User: The target is phosphoglycolate phosphatase from Cyanobacteriota: MNQIIIFDFDGTLADTLHTVVTITNRLSGEFGYSPTNPETLAQIQNLSSWQIIQQSGISRFKLPFLLKRVISELNQDLQQIHLFPTIPEILRQLQKQNYTLYIITSNSKINVITILSRYNLVNYFKNIYSGINLFGKHKIINQLLKQEKIEPQQAIYIGDETRDINAARKSKIKSIAVSWGYNSAEVLARHHPNALISHPSELIAAIETVQGLDN

The starting minibinder is: MKTKKEKREELEAKLGNAFTLGFRMIYDLEELLEDEEFAEENPENKEEARELVRELKKLLREYQKEIKAAEQ

Structure prediction before any mutation:
């Protein structure tokens, strides 16, 4: 019985890409690169980090300083980070349908709680697993499964990046990829998630479909 | 006056976004470095991408040390 849902946070539940783009555009004059056109944001989802850096025109010497400034700007105002529209309603529906919800994040647990608190959604999640781990997200997934005594076939992992799909595969759990975050649908599809969706309203149906798969 | 726990939590909040952004960039760059087309088109880009990965990893490790030091 697959009633366990594990969410990535940034780019899946929380709209961090829009906030990062806003900050990098604000900093573009200081660091000497071209701001991102909002109308081309979808095209950025198809690009690797390297392609974004090259197309921006930023001096590679300045890039570490820019990254530090972006981090500082994000940390100063977590109120700029919002959940994607519709996500709060979908989470409430999942709770009503007796799904047990978890979060796995590379971010800090405190940042996740701060954002969720504005929506009164903290208590919808049984636990939040935060891991600062350069060796892969699958180790955090495995830790969650062990601590919560969950068999892999009970769980579905939901994320917006290719590394989410690959981590779920390494941990032998099913995945749903979402294309409203950092990676485009085209990029995500190449990594063969169990389902791929483009809007949060599709999430419950996708969960039901993935739960019906043998294995 | 802030407790050790409160100081650690503030530091983790400040640095949480660094790990999110940094791990994503490292992952993308390492996948790119394994792409033969990327290396063949621009060998100089391959070495620059490797250098960037090393710098990002160094930065994130420094942040991890700061958090660990705040625990004591």
């Amino acid at each position: 019985m697959n009633q366990i849902i594990i969410f990535d946070f940034d780019g899946t539940l929380a709209d961090t890409l829009h906030t990062v783009v806003t900050i990098t555009n604000r900093l573009s004059g200081e660091f000497g690169y071209s701001p991102t056109n909002p109308e081309t944001l979808a095209q950025i989802q198809n690009l690797s980090s390297w392609q974004i850096i090259q197309q921006s025109g930023i001096s590679r010497f300045k890039l570490p300083f820019l990254l530090k400034r972006v981090i500082s700007e994000l940390n100063q105002d977590l109120q700029q980070i919002h959940l994607f529209p519709t996500i709060p309603e979908i989470l409430r529906q999942l709770q009503k349908q007796n799904y047990t919800l978890y979060i796995i994040t590379s971010n800090s647990k405190i940042n996740v709680i701060t954002i969720l608190s504005r929506y009164n959604l903290v208590n919808y999640f049984k636990n939040i697993y935060s891991g600062i781990n350069l060796f892969g997200k699958h180790k955090i997934i495995n830790q969650l499964l062990k601590q919560e005594k969950i068999e892999p076939q009970q769980a579905i992992y939901i994320g917006d990046e290719t590394r989410d799909i690959n981590a779920a595969r390494k941990s032998k759990i099913k995945s749903i990829a979402v294309s409203w975050g950092y990676n485009s649908a085209e990029v995500l599809a190449r990594h063969h998630p169990n389902a791929l969706i483009s809007h949060p309203s599709e999430l419950i149906a996708a969960i039901e479909t993935v739960q019906g798969l043998d294995n | 006056m802030k407790t050790k726990k409160e100081k650690r939590e503030e530091l983790e909040a400040k640095l949480g976004n660094a790990f999110t952004l940094g791990f994503r960039m490292i992952y993308d760059l390492e996948e790119l470095l394994e792409d033969e087309e990327f290396a063949e088109e621009n060998p100089e880009n391959k070495e620059e991408a490797r250098e960037l990965v090393r710098e990002l990893k160094k930065l994130l490790r420094e942040y991890q040390k700061e958090i660990k030091a705040a625990e004591q």

Advisor: Every structure and binding outcome discussed here is a computational prediction, not a measurement.

User: The first candidate has two substitutions, Y27→V and N45→D. Binder Y27, in helix 1, lies against target R163 and hydrogen-bonds to N166; binder N45, in helix 3, rests on target W50. Would it outcompete the starting design, our baseline?

Advisor: No, it is predicted to lose. It has no reliable placement on the target, so there are no new contacts to interpret. Valine may be too short to replace the ring, but either substitution could be responsible.

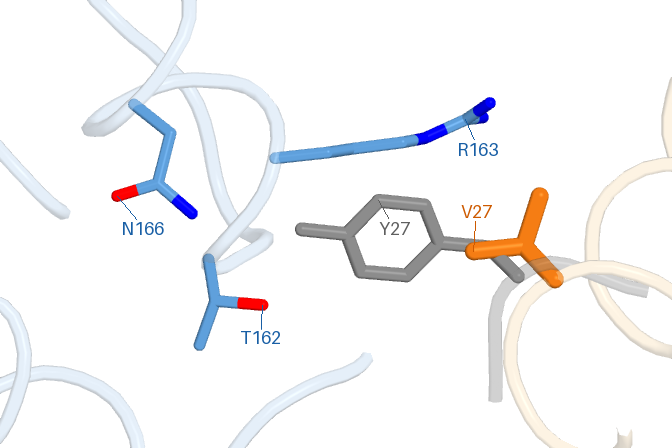
Y27→V beside target T162, R163 and N166, with the old side chain gray, the new one orange and target residues blue. Only one of the repeated predictions is pictured each time, with dashes for its possible hydrogen bonds; some don't hold up in repeat predictions, and the text doesn't count them.

User: Does Y27→F alone, at that same contact with target R163 and N166, hurt binding?

Advisor: No, predicted binding is essentially unchanged, and the baseline stays. F27 sits against target T162 and R163 without the hydrogen bond to N166, suggesting that the hydroxyl is dispensable when the ring remains.

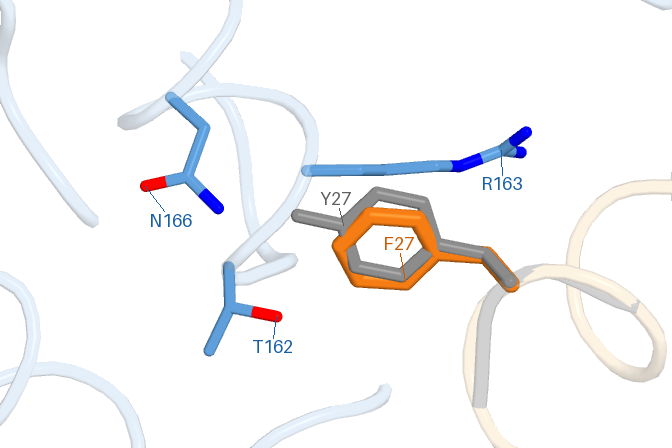
Y27→F beside target T162, R163 and N166.

User: Binder G16, in helix 1, grazes target S106, N107, S108 and N111. With G16→L, would the complex be more or less stable?

Advisor: Far less stable, by prediction, so glycine stays. No dependable bound arrangement emerges. Having no side chain probably lets glycine bring the helix close to this target loop, where leucine would not fit.

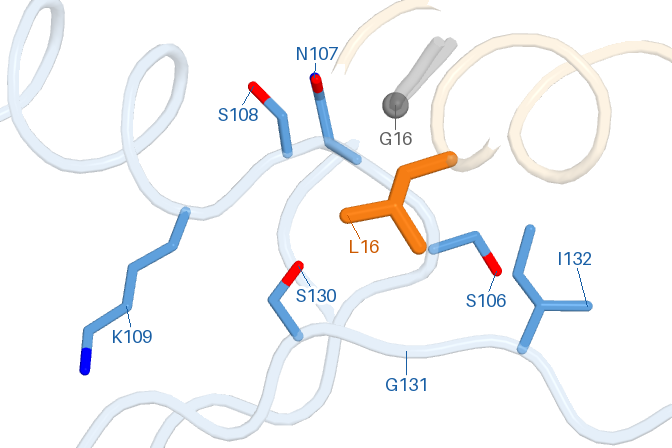
G16→L near target S106, N107, S108 and I132.

User: Binder M25, in helix 1, brushes target S49 and I53, while L59, in helix 3, presses on target L67 and K68. With M25→L and L59→Y, is binding tightened or loosened?

Advisor: Loosened, by the look of the prediction, and neither is kept. The binder's position is uncertain, so contacts cannot explain the loss. Branched leucine or bulky tyrosine might fit poorly.

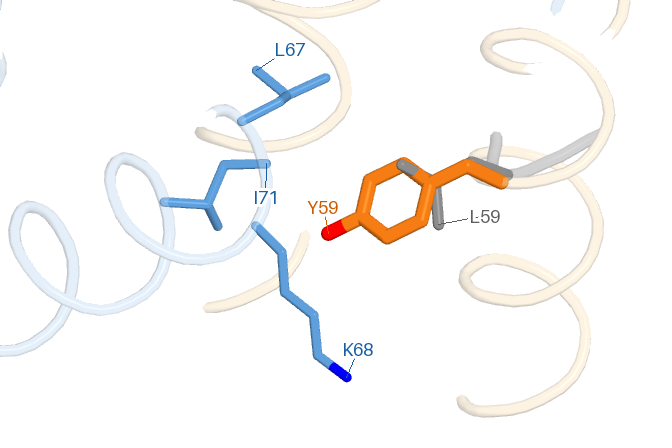
L59→Y beside target L67, K68 and I71.

User: Binder R24, in helix 1, forms a salt bridge with target E161 and a hydrogen bond to Y182, near the like-charged R163. Binder L60, in helix 3, skims target L134. If built, would a candidate with R24→Q and L60→A beat the baseline?

Advisor: Probably not; it is predicted to fall short, with no clear binding geometry, so the baseline holds. Neutral glutamine cannot form the salt bridge, a plausible cost, though the alanine may contribute.

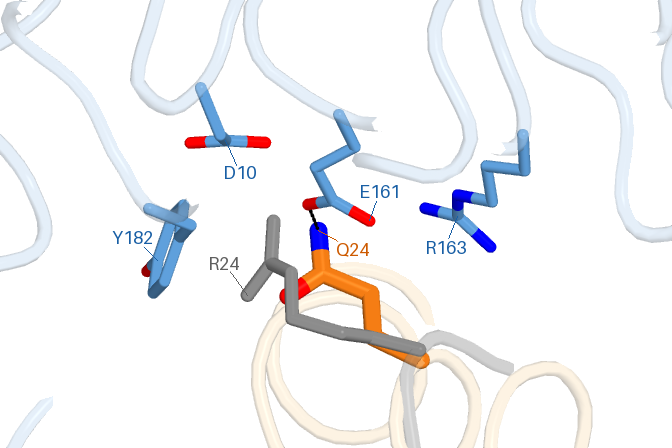
R24→Q among target D10, E161, R163 and Y182.

User: Next are L21→I and E51→A. Binder L21, in helix 1, contacts target L67; E51, in helix 3, has no consistent partner. Would dropping this candidate mean missing a better binder?

Advisor: Yes, keep it; it is predicted to bind better and becomes the baseline. I21 still meets target L67, A51 just reaches target R60, and binder F23 leaves target I132 and N133. These changes neither explain the gain nor show which substitution supplies it.

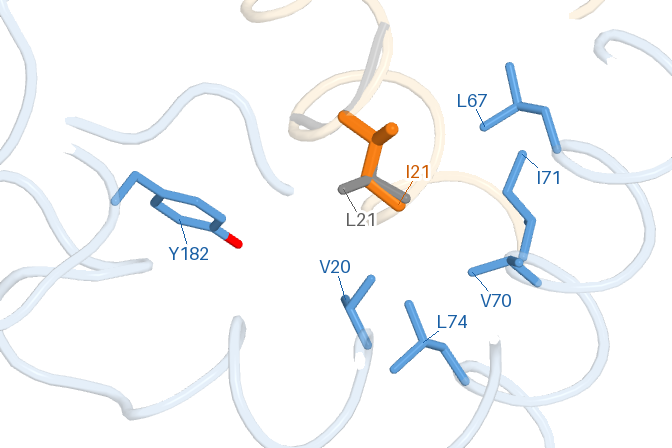
L21→I near target L67, V70, I71 and L74.

User: Binder E31, in helix 1, lightly touches target T162, N166 and H191. Would E31→L outcompete the new baseline?

Advisor: Plausibly not; they are modelled as evenly matched, so E31 stays. Leucine only grazes target H191, although binder F23 regains target I132 and binder M25 meets target I53. Position 31 seems too peripheral to matter much.

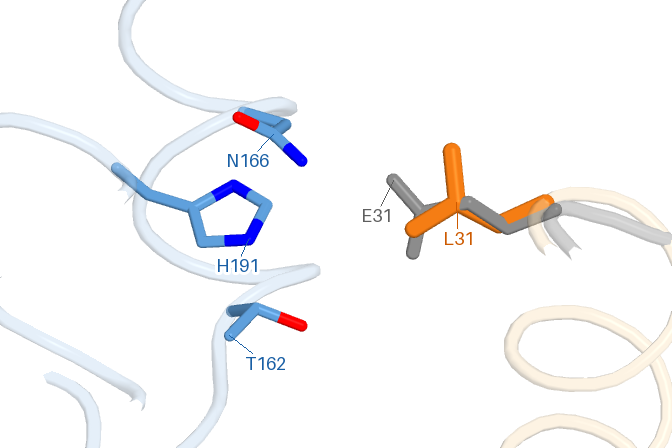
E31→L near target T162, N166 and H191.

User: Binder F23, in helix 1, lies against target F135 in the baseline, and binder N45 against target W50. Does combining F23→G with N45→D hurt binding?

Advisor: No, it is predicted to help, and both enter the baseline. G23 only skims target R163, while D45 stays on target W50. Binder E12 shifts from target I132 to I110, binder K14 and L15 settle against target N75 and I132 respectively, and binder N17 loses hydrogen bonds to target N75 and N107. Removing the ring may let helix 1 reseat, but neither substitution is isolated.

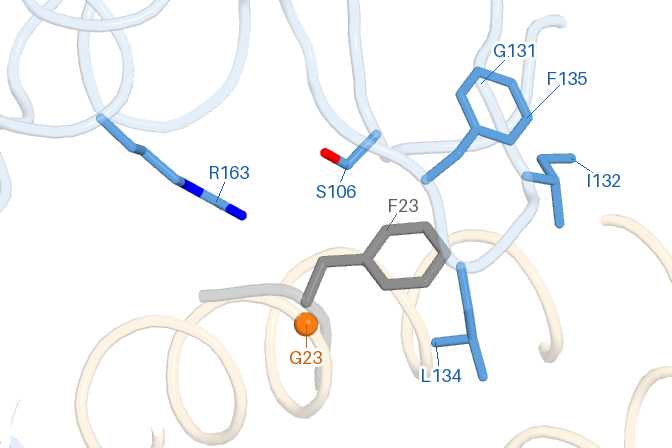
F23→G near target I132, L134, F135 and R163.

User: In helix 1, binder T20 touches target D10 and hydrogen-bonds to the backbone of N107, while binder L29 rests on target W50. Would T20→H with L29→A make the complex more or less stable?

Advisor: Less stable, as computed, so neither is kept. H20 touches target D10 and N107 and hydrogen-bonds to S106 and R163, but A29 loses target W50, and the recently gained contacts of binder E12, K14 and L15 disappear. The new polar bonds may not repay the lost packing.

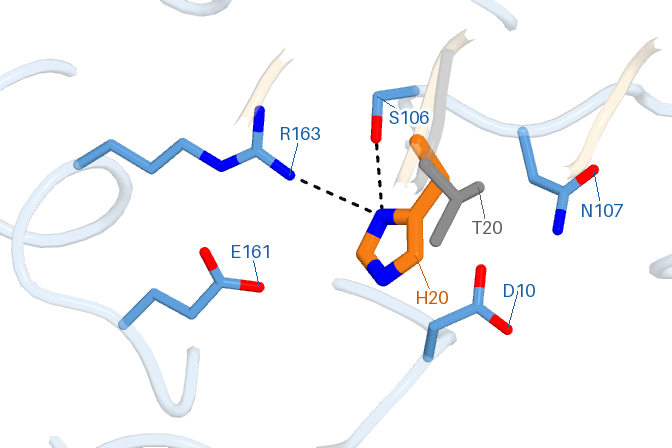
T20→H among target D10, S106, N107 and R163.

User: In helix 3, binder E48 lies against target W50 and R60, and binder E55 brushes target P64. Do E48→S and E55→Q tighten or loosen binding?

Advisor: Seemingly neither, in the prediction, so the baseline stands. S48 keeps target W50 and hydrogen-bonds to R60, Q55 grazes target R60 and P64, and binder L60 loses target L134. These polar replacements may simply trade comparable interactions.

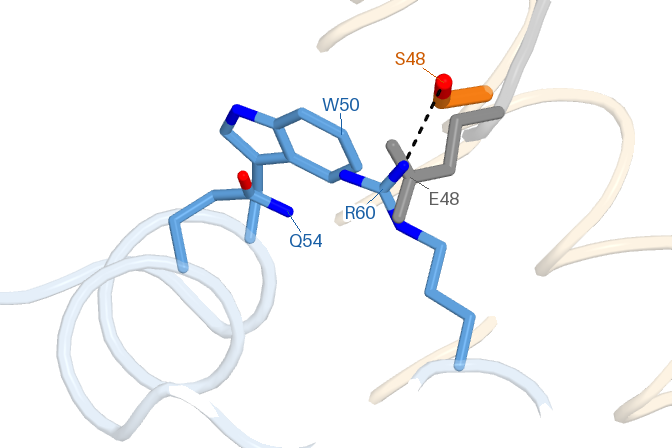
E48→S beside target W50, Q54 and R60.

User: Binder L59 sits against target L67 and K68, and binder L60 against target L134. Assuming a candidate with L59→F and L60→H were built, would it beat the baseline?

Advisor: Probably not; it is expected to fall far short, and both leucines stay. F59 adds target I71, but H60 hardly reaches target L134, and binder T20 switches its hydrogen bond from target N107 to D10. The bulkier ring might displace the helix, or polar histidine might suit its hydrophobic neighbor poorly.

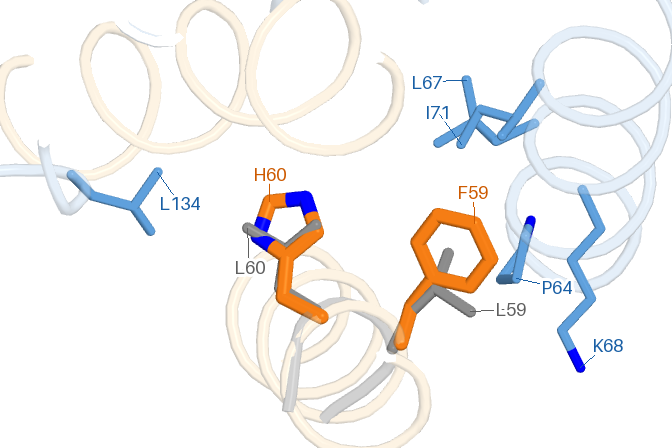
L59→F and L60→H near target L67, K68, I71 and L134.

User: Binder A18, in helix 1, rests on target I71. If I leave A18→G off the panel, do I miss a better binder?

Advisor: No, predicted binding is about the same, and alanine stays. Glycine has little contact with target I71, while binder N17 hydrogen-bonds to target N107 instead of N111. Local adjustments may offset the missing methyl group.

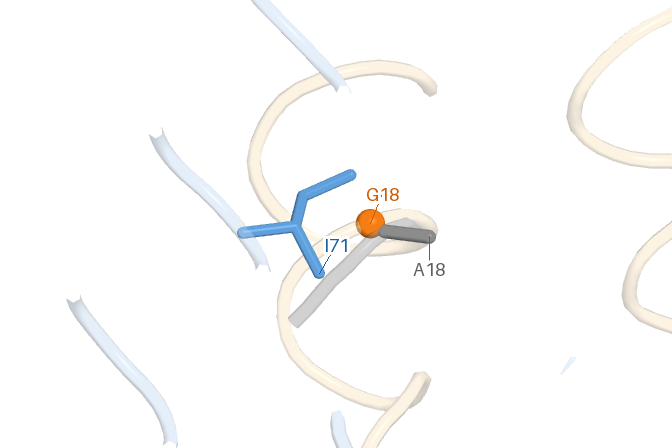
A18→G beside target I71.

User: Consider G16→F and L32→F, both in helix 1. Binder G16 skims the target loop around N107, and binder L32 touches target W50. Would this candidate outcompete the baseline?

Advisor: No, it is predicted to lose heavily, with no trustworthy placement, and is set aside. The effect of L32→F is unknown, but the result echoes G16→L and fits a lack of room at position 16.

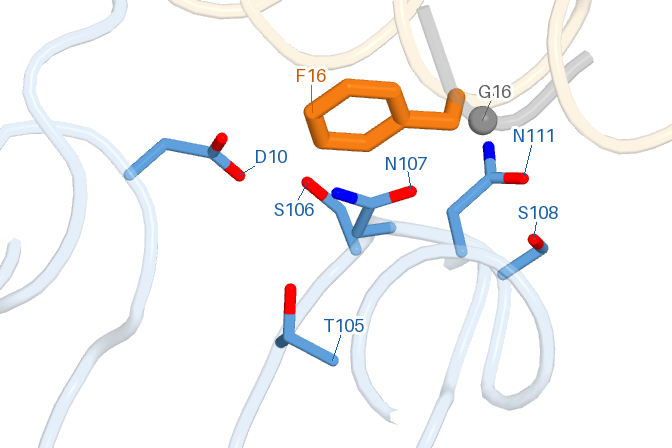
G16→F near target S106, N107, S108 and N111.

User: Binder E55 makes only glancing contact with target P64. Does E55→M hurt binding?

Advisor: No, it helps in the prediction and joins the baseline. M55 lies against both target L63 and P64. Flexible, nonpolar methionine probably covers this hydrophobic patch better than glutamate or the earlier glutamine.

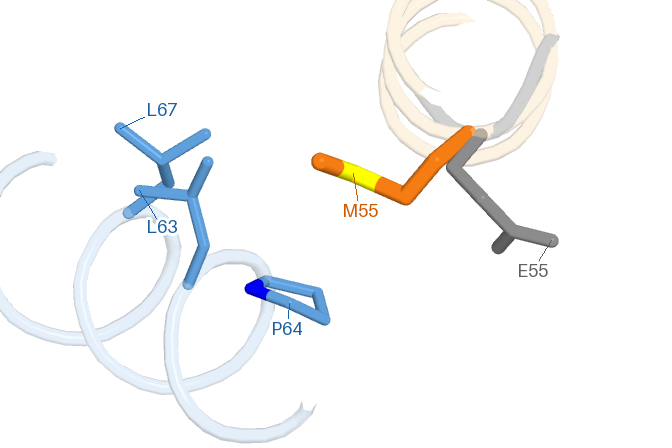
E55→M beside target L63, P64 and L67.

User: Binder F19, in helix 1, covers target I132, N133 and L134; binder L52, in helix 3, touches target W50. With F19→Y and L52→P, is the complex more or less stable?

Advisor: Much less stable, as modelled, so neither carries forward. Y19 keeps those neighbors and adds target S106, but P52 only skims target W50, R60 and L63, and binder M55 loses target L63. Proline lacks the backbone NH that a helix uses for hydrogen bonding, making it the likelier cause, though the tyrosine may share the blame.

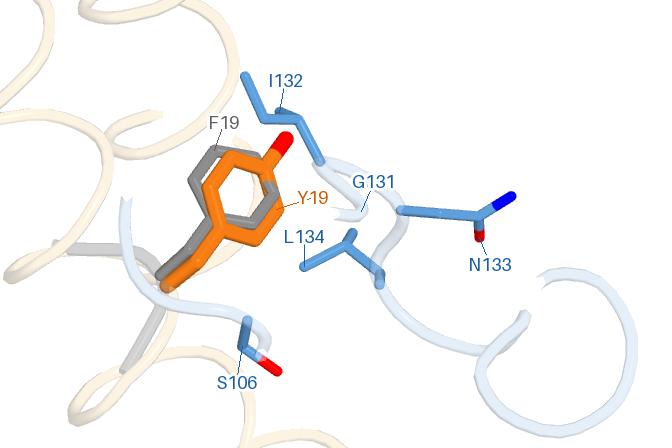
F19→Y beside target S106, I132, N133 and L134.

User: Binder T20 now touches and hydrogen-bonds to target D10. With T20→V, is binding tightened or loosened?

Advisor: Neither, the prediction suggests, so the baseline is unchanged. V20 rests against target D10 and N107, while binder I26 meets target L134 and binder L52 meets target I53. Valine resembles threonine in shape, and its packing may make up for the lost hydrogen bond.

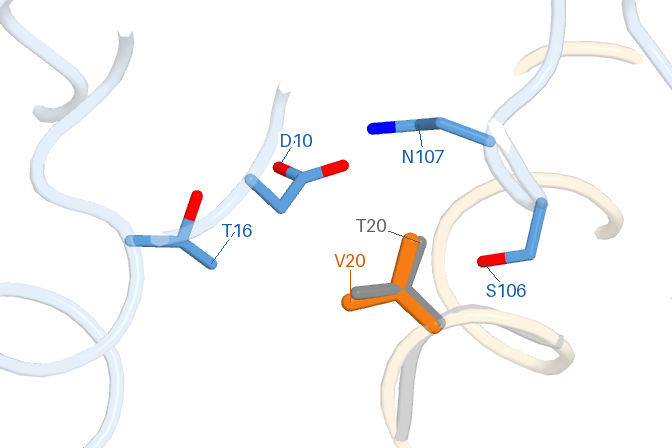
T20→V near target D10, S106 and N107.

User: Binder N17, in helix 1, touches target L74 and hydrogen-bonds to N111; binder T20 still bonds to target D10. If N17→F and T20→V were built together, would they beat the baseline?

Advisor: Most likely yes, by prediction, and both are carried forward. F17 contacts target L74, N75, L78, I81 and N111, and V20 meets target D10 and N107. Binder I21 gains target L74, and binder L52 gains target I53. Since T20→V alone is neutral, the gain probably comes from the ring filling a largely hydrophobic site.

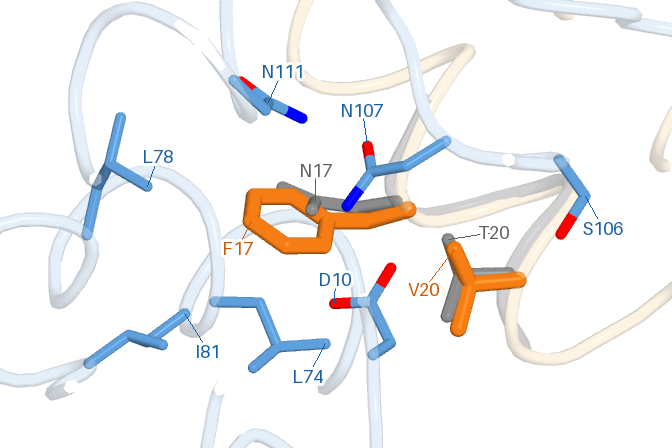
N17→F and T20→V among target D10, L74, L78, I81, N107 and N111.

User: Binder F17 occupies that site, and binder I21 touches target L74. Would skipping a candidate with F17→N and I21→L mean missing a better binder?

Advisor: No, drop it; predicted binding declines. N17 keeps target L74 and hydrogen-bonds to N111 but gives up N75, L78 and I81. L21 reaches the target's V20, V70 and L74. Losing the ring is the likely cost, although an effect from position 21 cannot be excluded.

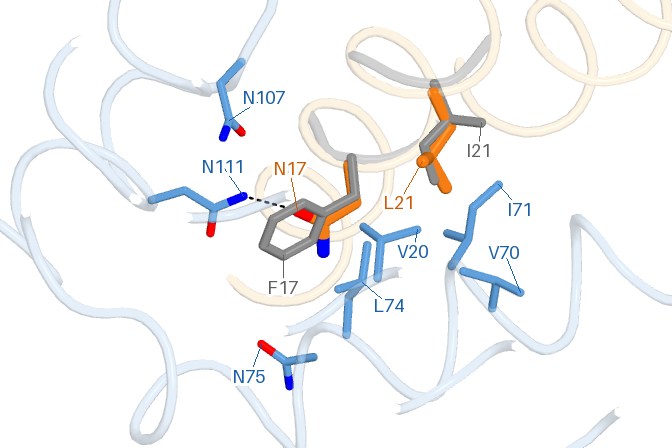
F17→N and I21→L near target V20, V70, L74, N75 and N111.

User: Which design is best overall?

Advisor: The one carrying N17→F, T20→V, L21→I, F23→G, N45→D, E51→A and E55→M, which is predicted to bind far better than the start: MKTKKEKREELEAKLGFAFVIGGRMIYDLEELLEDEEFAEENPEDKEEARALVRMLKKLLREYQKEIKAAEQ

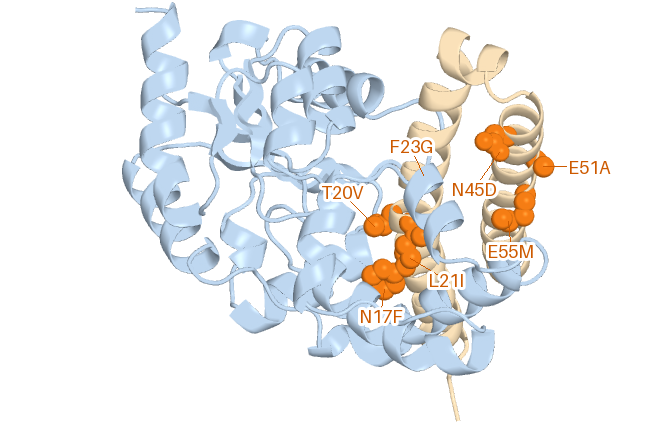
The whole final complex, with the target pale blue, the binder pale orange and side chains that differ from the start as orange spheres.

User: What does this target want from a binder?

Advisor: The predictions favor nonpolar side chains matched to its hydrophobic patches: phenylalanine at binder position 17 against target L74, L78 and I81, and methionine at 55 against target L63 and P64. The best design also keeps binder F19 on target I132 to L134, binder M25 and L59 on target L67, and binder L29, L32, F38 and L52 around target W50.

At the polar sites, they appear to favor binder R24 paired with target E161, an aromatic ring at binder 27 against target R163, and compact threonine or valine at binder 20 beside target D10. Binder I21 with A51, and G23 with D45, are supported only as pairs.

They argue most clearly against bulk at binder 16, where glycine is favored. Proline at 52, aromatics at 59, and replacing the leucines at 29 or 60 also look unfavorable, though each appears only alongside another substitution.